# Side-chain recognition between a nanobody and a glucose-subfamily IIA protein

Target, the IIA component of a glucose-subfamily phosphotransferase system (PTS): MNTQDNINEQNQQSVILKAVVDGDIIPIDDVEDAIFSERMIGDGYGIIPKSSIIYSPVEGMISEVAVTKHAYYIELDSGYKILIHIGENTVLLNGEGFSTQVEKGDHITVGEQLGKVDLDFLKEKGYDVTISVIFLFDKSLSLEVDVHPQTDATAMDTIACQVTYQKAEPLN

Starting nanobody: QVQLVESGGGLVQAGGSLRLSCAASGFTISDYAAAWYRQAPGKEREWVAAISLVGDRTKYADSVKGRFTISRDNAKNTVYLQMNSLKPEDTAVYYCYVFTLNEYWGQGTQVTVSA

A model of the two together, with the target as the first chain:
């Protein structure tokens, strides 16, 4: 009985994503940018930040840092990616209000600092500061996300969501 | 070289139709979700429509719902916006947007809708 099930045991994995910042964890549905809230690129959670330091919710490799430092892509050992997107339309700030301590190719651990955002500056310029943390879709991916909405979450302590993922089987 | 090129804009009378195209080169557009944005003179850029990477989900701003249709042809590496029942308020530069590494934008195509 134990040998018949070996093929499928390695296809399903899970990851816990903690709050990347102090703030209010919200369902992704409540993020105003439709790219995120309608799950156009993946599934995850939103957080309305109350602090300025953004931490990694996962161990992996930094596969990209946006030129303007408002977004990070982290590759898990599975090869799938997490997007951390700071604010909405914040690419238009051309890097003003952002700084980072990481670059493409760096190894990152859970709770390590990715970067900083000047929340007062973003708000003064009229930008939505909500952060989206997204497990990205892949063509062969089955993904389920269970979000734990909560006010006053603590960075790298409060569980924001649990992600269950596996390689999707062809229909034939 | 990674590039997005919008085309199909122009001058059209109110009630008319246009089809915008966004051709990608230097990368495979089917790996990413895509969107259309627009910007009228003196206004902020606004979201218009989005389509998932598979094409099974579409979403529209309320101002265009029922009149505009976003689609993709992944074999042609292209995203489309079919704009019907055009109004003067739709006058803007239309930008293709692909959510990729470094968030690529196209250069834009002008749509002008006359009364």
């Amino acid at each position: 009985m134990n040998t018949q099930d070996n093929i499928n045991e390695q296809n399903q994995q899970s990851v816990i994503l903690k709050a990347v910042v102090d703030g209010d964890i919200i369902p992704i549905d409540d993020v105003e940018d439709a790219i995120f809230s309608e799950r156009m690129i993946g599934d995850g959670y939103g957080i309305i930040p109350k602090s300025s330091i953004i931490y990694s919710p996962v161990e992996g490799m930094i596969s990209e840092v946006a030129v303007t430092k408002h977004a990070y892509y982290i590759e898990l050992d599975s090869g799938y990616k997490i997007l951390i997107h700071i604010g909405e339309n914040t690419v238009l700030l051309n890097g003003e209000g952002f700084s980072t301590q990481v670059e493409k190719g760096d190894h990152i651990t859970v709770g390590e600092q990715l970067g900083k955002v000047d929340l007062d500056f973003l708000k003064e310029k009229g930008y939505d500061v909500t952060i989206s943390v997204i497990f990205l879709f892949d063509k062969s991916l089955s993904l389920e996300v269970d979000v734990h909405p909560q006010t006053d979450a603590t960075a790298m302590d409060t569980i924001a969501c649990q992600v269950t993922y596996q390689k999707a089987e062809p229909l034939n | 070289q990674v590039q997005l090129v919008e085309s199909g804009g122009g001058l059209v009378q109110a009630g008319g139709s246009l089809r915008l195209s966004c051709a990608a080169s230097g990368f495979t557009i089917s790996d990413y979700a895509a969107a259309w944005y627009r910007q009228a003179p003196g206004k902020e850029r606004e979201w218009v429509a989005a389509i998932s990477l598979v094409g099974d989900r579409t979403k529209y701003a309320d101002s265009v719902k029922g009149r505009f249709t976003i689609s993709r042809d992944n074999a042609k590496n292209t995203v489309y916006l079919q704009m019907n029942s055009l109004k003067p308020e739709d006058t803007a530069v239309y930008y293709c947007y692909v959510f990729t590494l470094n968030e690529y934008w196209g250069q834009g195509t002008q749509v002008t809708v006359s009364a």

The site combined a hydrophobic patch (target Ile35, Phe36, Met40 and Ile41), an acidic rim (Asp33 and Glu38), a strand surface around Tyr73, and a loop carrying Phe137 and Lys139. All structures here were modeled, so every effect on binding is a prediction, not a measurement.

Numbering runs sequentially along each chain, not by an antibody scheme. Each mutant was built on and compared with the reference, the best design up to that point. Mutated residues always belong to the nanobody, and their contact partners to the target.

## CDR1, CDR2 and the target loops

The first mutant changed isoleucine 29 to serine and threonine 58 to lysine, neither of which had a lasting contact with the target. Predicted affinity rose sharply, and this became the reference. The new residues also stayed clear, but the nanobody repositioned: its Tyr37 hydrogen-bonded to target Asp33, and its Leu53 backbone to that of Met40. The benefit was presumably indirect.

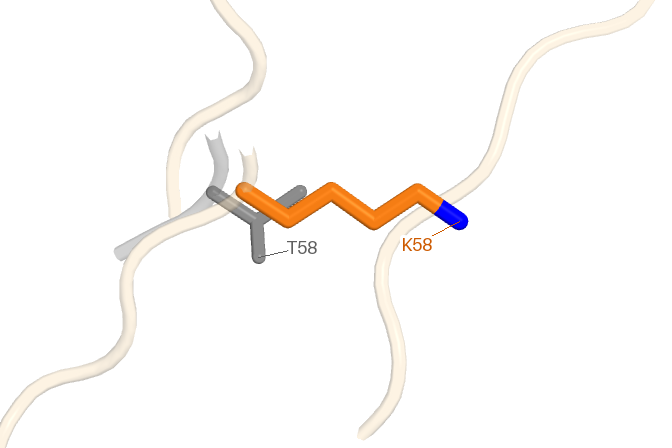
Threonine 58 to lysine, with the old side chain gray and the new one orange; target residues, blue in these close-ups, are too distant to appear. Dashes in these pictures mark polar contacts in a single prediction; only those that persist from model to model count as bonds in the text.

Alanine 50 to threonine was paired with arginine 57 to tryptophan. Ala50 had rested against target Met40, while Arg57 hydrogen-bonded to the backbone of Glu38 and Arg39. The pair was predicted to destabilize the complex severely. No reliable binding arrangement emerged, leaving the cause unresolved.

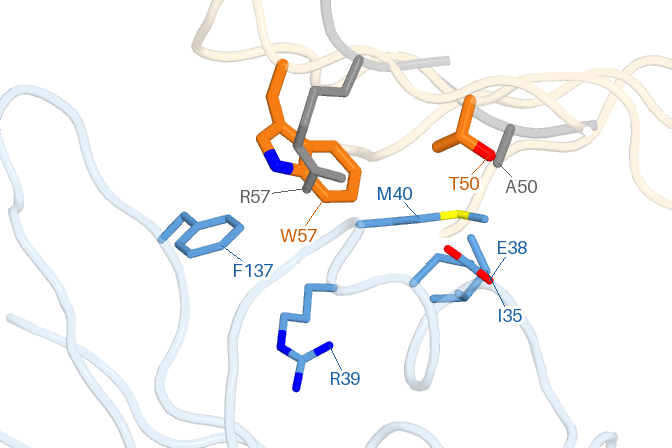
Arginine 57 to tryptophan and alanine 50 to threonine, with target Glu38, Arg39 and Met40.

Valine 54 to aspartate and tyrosine 97 to isoleucine replaced residues lying against target residues 137–139 and Ile35, respectively. Predicted binding was reduced. Neither replacement held a contact, and the backbone bond to Met40 disappeared. Aspartate may have suited the neighborhood of Asp138 poorly, while isoleucine probably lacked reach.

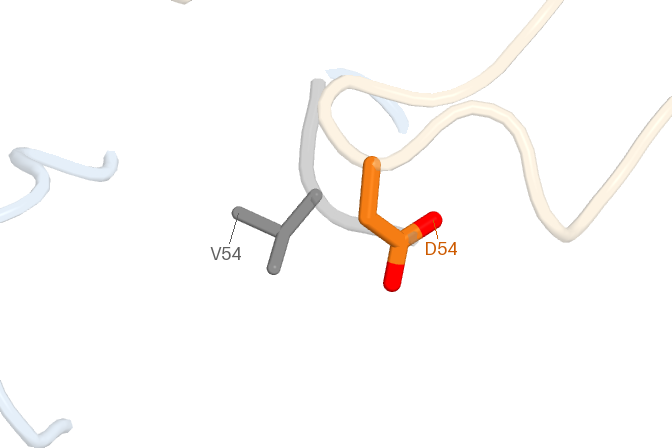
Valine 54 to aspartate, with the old binder laid onto the new pose and no target residue in range.

Aspartate 31 to tryptophan removed a salt-bridge partner of target Lys139, and valine 54 to leucine altered the contact with the same loop. Predicted binding was essentially unchanged. Both positions disengaged, but the nanobody moved and gained contacts with Ile35 and Asp33, which may have compensated.

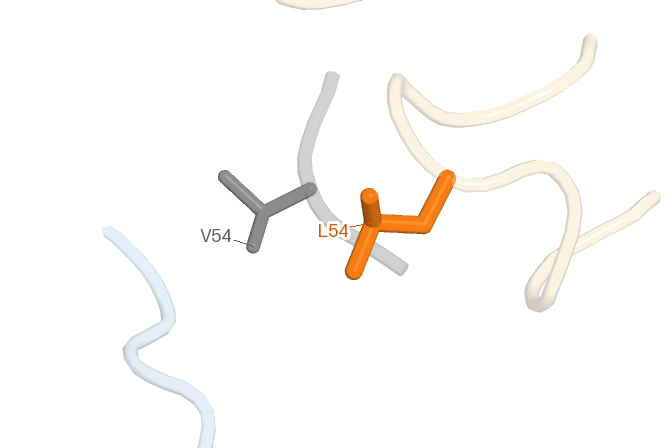
Valine 54 to leucine, with the old binder laid onto the new pose and no target residue nearby.

Next came arginine 57 to histidine and tyrosine 97 to valine, at the positions touching the target's Glu38–Arg39 backbone and Ile35. Predicted affinity fell. His57 hydrogen-bonded to Glu38 and met Met40, but Val97 contacted nothing and the backbone bond to Met40 was lost. The shorter side chains apparently could not replace the original interactions.

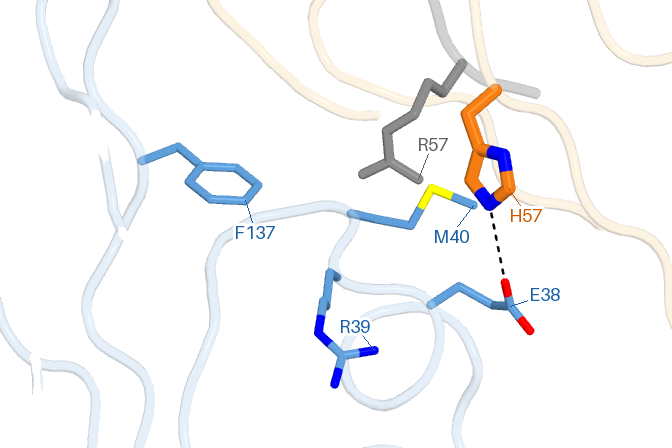
Arginine 57 to histidine beside target Glu38, Arg39 and Met40.

## CDR3 and the strand surface

Lysine 59 to arginine accompanied leucine 101 to arginine. Lys59 had salt-bridged target Glu38 and touched Met40; Leu101 only grazed Tyr73 and Lys81. The computed effect was neutral. Arg59 kept both partners, as expected of a conservative exchange, while Arg101 bonded to Tyr73 through its backbone, an interaction requiring no particular side chain.

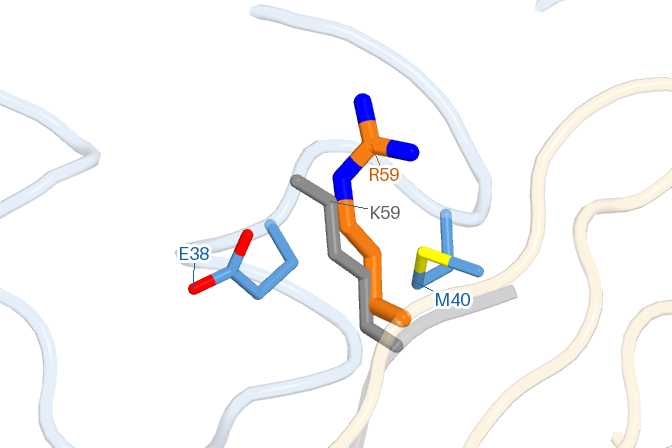
Lysine 59 to arginine, with target Glu38 and Met40.

Aspartate 31 to glutamate lengthened the partner of target Lys139, and phenylalanine 99 to tryptophan enlarged a ring lying against Ile41, Tyr73, Leu83 and Leu136. Predicted affinity held steady. Glu31 lost the salt bridge, and Trp99 exchanged Leu136 for Ile35, suggesting that the hydrophobic patch could accept either ring.

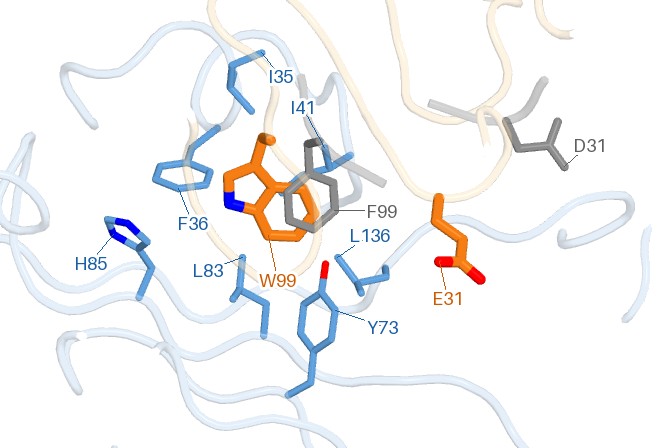
Phenylalanine 99 to tryptophan and aspartate 31 to glutamate, with target Ile35, Ile41, Tyr73 and Leu83.

A triple mutant combined threonine 28 to alanine, threonine 100 to arginine and asparagine 102 to glycine. Only Asn102 had touched the target, faintly, at Glu64 and Tyr73. The combination was predicted to boost binding and became the reference. Arg100 salt-bridged Glu64 and lay against Tyr73, despite the like charge of nearby Lys81. The nanobody shifted, giving up the Lys139 bridge while its Tyr97 bonded to Asp33 and its Ala33 and Phe99 reached Ile35. Either the new bridge or this reseating could have helped.

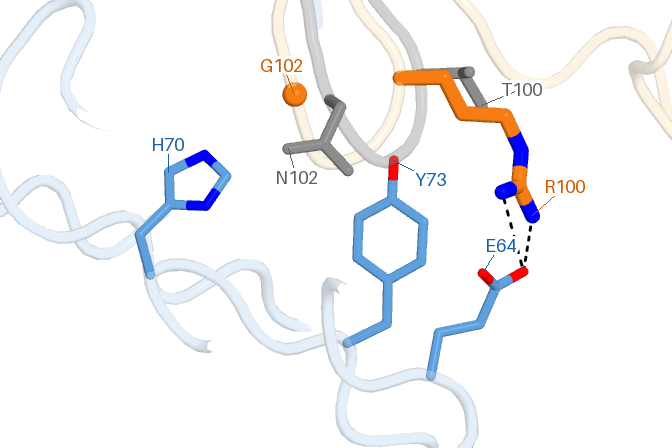
Threonine 100 to arginine and asparagine 102 to glycine near target Glu64, His70 and Tyr73, with the old binder laid onto the new pose.

Valine 54 to glutamate, tyrosine 97 to tryptophan and glutamate 103 to valine followed. Val54 had contacted target residues 137–139, Tyr97 both Asp33 and Ile35, and Glu103 both Val91 and the Asn89 backbone. The set was computed to be strongly unfavorable. Glu54 retained only Lys139, Trp97 only Ile35, and Val103 merely brushed His85 and Val91. Losing the hydrogen bonds from positions 97 and 103 plausibly contributed.

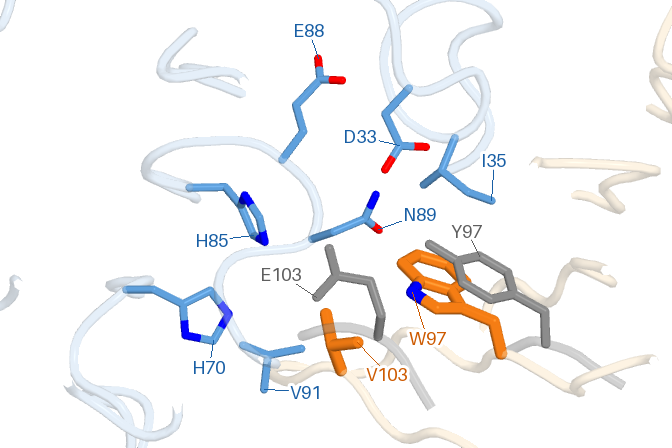
Glutamate 103 to valine and tyrosine 97 to tryptophan, with target Asp33, Ile35, Asn89 and Val91.

## Around target Met40 and Glu38

Serine 52 to alanine, alone, removed a hydroxyl from a residue adjoining target Met40. Predicted binding was improved, and the mutation was carried forward. Ala52 kept that contact, and nanobody Lys59 gained a bond to the Glu38 backbone, although Leu53 lost its bond to Met40. A methyl group probably suited the nonpolar methionine better.

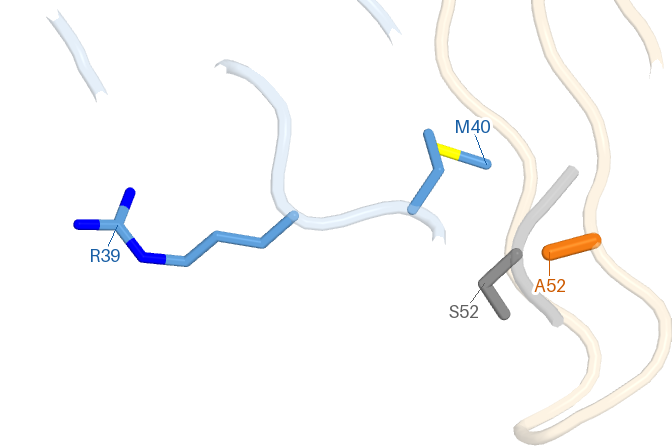
Serine 52 to alanine beside target Arg39 and Met40.

Alanine 50 to leucine enlarged another neighbor of target Met40, while lysine 59 to histidine replaced the salt-bridge partner of Glu38. Together they were predicted to stabilize the complex, giving a new reference. Leu50 spanned Ala34, Glu38 and Met40, His59 hydrogen-bonded to Glu38, and the Leu53 backbone bond returned. Leucine may have filled spare room, though its contribution was not isolated.

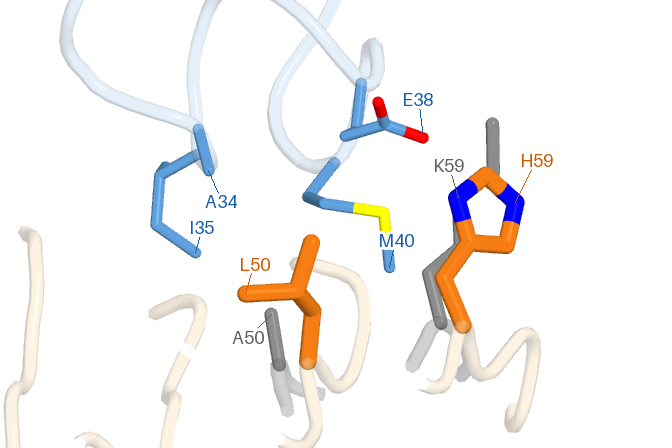
Lysine 59 to histidine and alanine 50 to leucine, with target Ala34, Glu38 and Met40.

Isoleucine 51 to valine trimmed a residue marginally touching target Met40; phenylalanine 99 to leucine replaced a ring contacting Ile35, Phe36, Ile41, Leu83 and His85. Predicted binding stayed level. Val51 remained marginal and Leu99 kept only Ile35 and Phe36, so nonpolar character seemed to matter more than size at position 99.

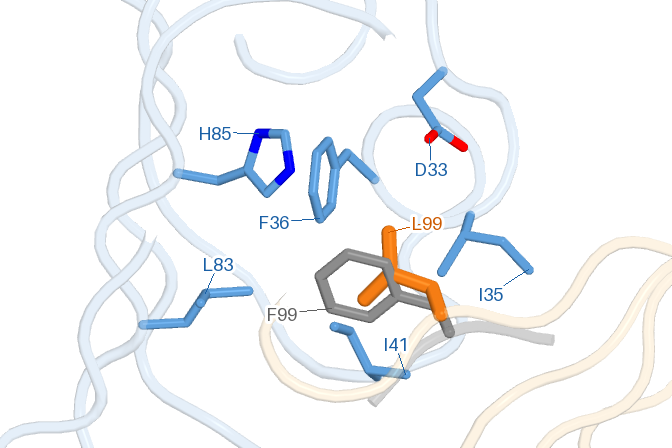
Phenylalanine 99 to leucine among target Ile35, Phe36, Ile41 and Leu83.

Leucine 50 to phenylalanine, tyrosine 97 to histidine and arginine 100 to serine were then combined. Leu50 had covered target Ala34, Glu38 and Met40, and Tyr97 held Asp33 and Ile35, while Arg100 by now only skimmed Glu64 and Tyr73. Predicted affinity fell steeply. The nanobody moved, with Phe50 against Ile35, Met40 and Ile41, His97 disengaged, and the Ser100 backbone bonded to Lys81. Crowding at position 50 and lost anchoring at 97 were both possible causes.

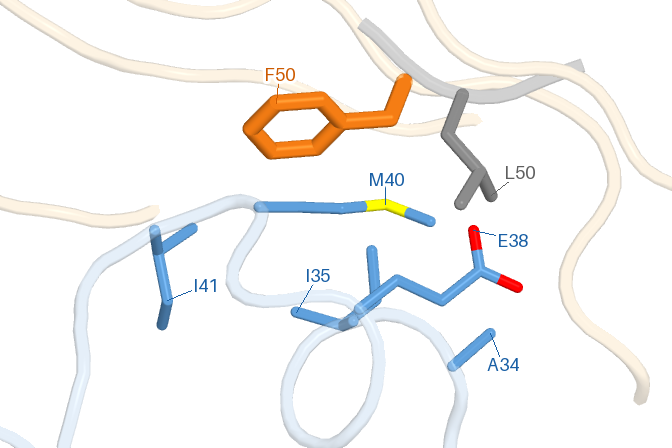
Leucine 50 to phenylalanine, with target Ala34, Ile35, Met40 and Ile41.

## The CDR2 and CDR3 flanks

Arginine 57 to proline removed a hydrogen-bond donor to the target's Arg39 backbone, and glycine 102 to leucine added bulk where His70 and His85 were just within reach. The pair was predicted to diminish binding greatly. Pro57 had no partner, Leu102 only grazed Glu64 and Tyr73, and nanobody Trp105 lost its bond to Asn89. Proline cannot donate hydrogen bonds, and either mutation might have distorted its loop.

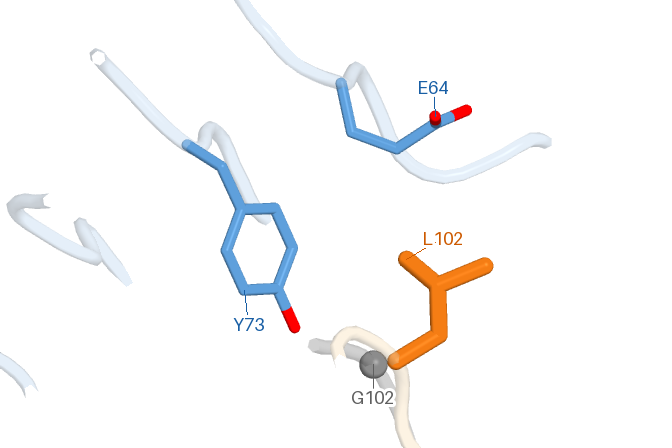
Glycine 102 to leucine near target Glu64 and Tyr73, with the old binder laid onto the new pose.

Histidine 59 to arginine, at the contact with target Glu38 and Met40, came with glycine 102 to histidine, near His70 and His85. Predicted binding was about the same. Arg59 salt-bridged Glu38 and His102 met His70 and Val91, perhaps offsetting hydrogen bonds lost by nanobody Glu103 and Trp105. Bulk at position 102 was thus not necessarily harmful.

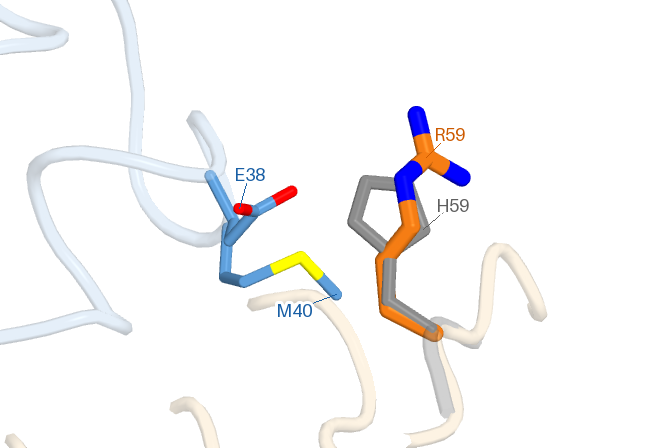
Histidine 59 to arginine, with target Glu38 and Met40.

Leucine 53 to proline altered a residue bonded to the target's Met40 backbone and touching Ile41. Leucine 101 to glycine stripped a side chain spread over Glu64, Ala66 and residues 71–73. Predicted affinity hardly moved. Pro53 kept Ile41, Gly101 made backbone bonds to His70 and Tyr73, and nanobody Arg100 engaged Tyr73, possibly making up for the lost packing.

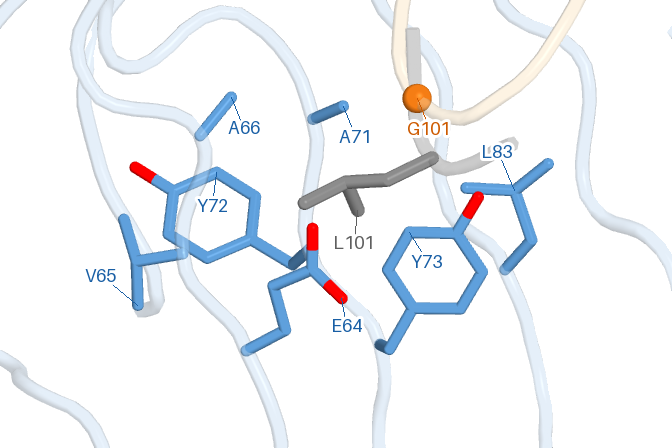
Leucine 101 to glycine, with target Glu64, Ala66, Tyr72 and Tyr73.

## Facing target Ile35

Alanine 35 to arginine, a single mutation, lengthened a residue in faint contact with target Ile35. It was predicted to destabilize the complex markedly. Arg35 salt-bridged Asp33, bonded to Asn89 and lay against Ile35, but the nanobody shifted and its Ala33 and Trp47 lost contacts. Accommodating a long, charged side chain apparently cost more than the new bonds repaid.

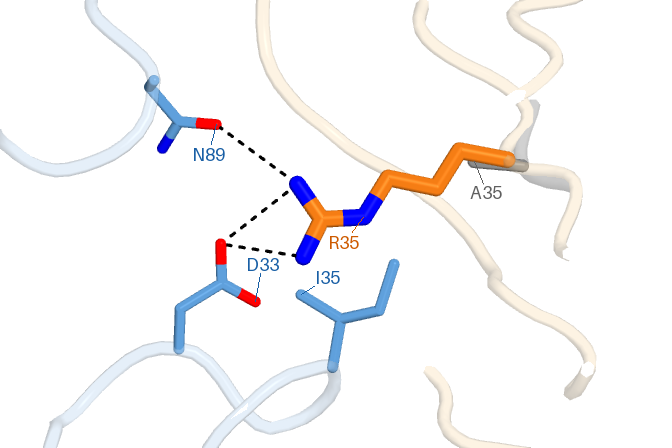
Alanine 35 to arginine near target Asp33, Ile35 and Asn89, with the old binder laid onto the new pose.

Alanine 33 to methionine, alanine 35 to aspartate and arginine 57 to glycine changed residues facing target Ile35, Met40 and the Arg39 backbone. The result was computed to be highly unfavorable, and no dependable arrangement was found. Crowding, charge beside the hydrophobic patch or the missing arginine could each have been responsible.

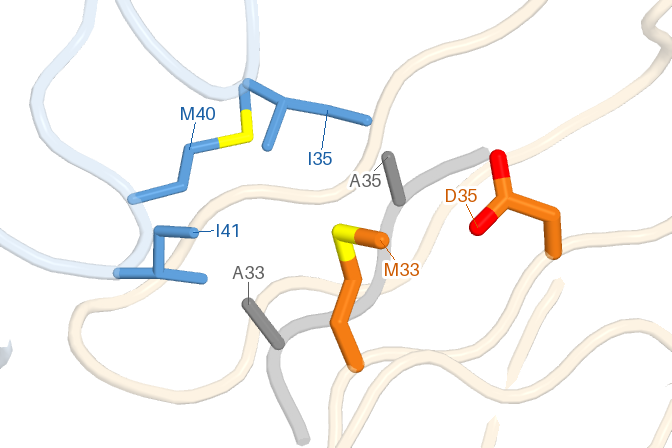
Alanine 33 to methionine and alanine 35 to aspartate, with target Ile35, Met40 and Ile41.

## What the target favored

The best design was the reference established by alanine 50 to leucine and lysine 59 to histidine: QVQLVESGGGLVQAGGSLRLSCAASGFASSDYAAAWYRQAPGKEREWVALIALVGDRKHYADSVKGRFTISRDNAKNTVYLQMNSLKPEDTAVYYCYVFRLGEYWGQGTQVTVSA

It also carried Ala28, Ser29, Ala52, Lys58, Arg100 and Gly102. Its interface was modeled with confidence, and its predicted binding was far stronger than at the start.

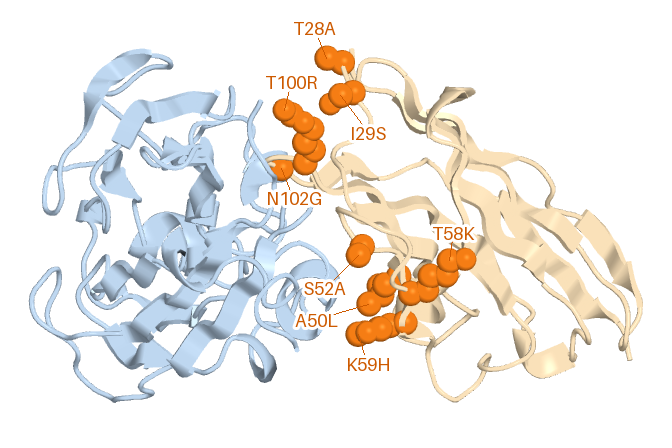
The final complex, with the target pale blue, the nanobody pale orange and the changed side chains as orange spheres.

The predictions favored close, nonpolar coverage of target Ile35 and Met40: alanine at nanobody positions 33, 35 and 52, leucine at 50 and a hydrophobic residue at 99. Around this core, they favored Tyr97 bonding to target Asp33, Arg57 to the Arg39 backbone, histidine or arginine at 59 to Glu38, and Glu103 to His70, His85 and Asn89. Nanobody positions 31, 53 and 101 appeared tolerant.

The predictions argued against charge at nanobody position 35, acids at 54, phenylalanine at 50, and replacing Arg57 or Tyr97, although only arginine at 35 was tested alone. An added salt bridge was no guarantee of better predicted binding when it disturbed the fit over the hydrophobic patch.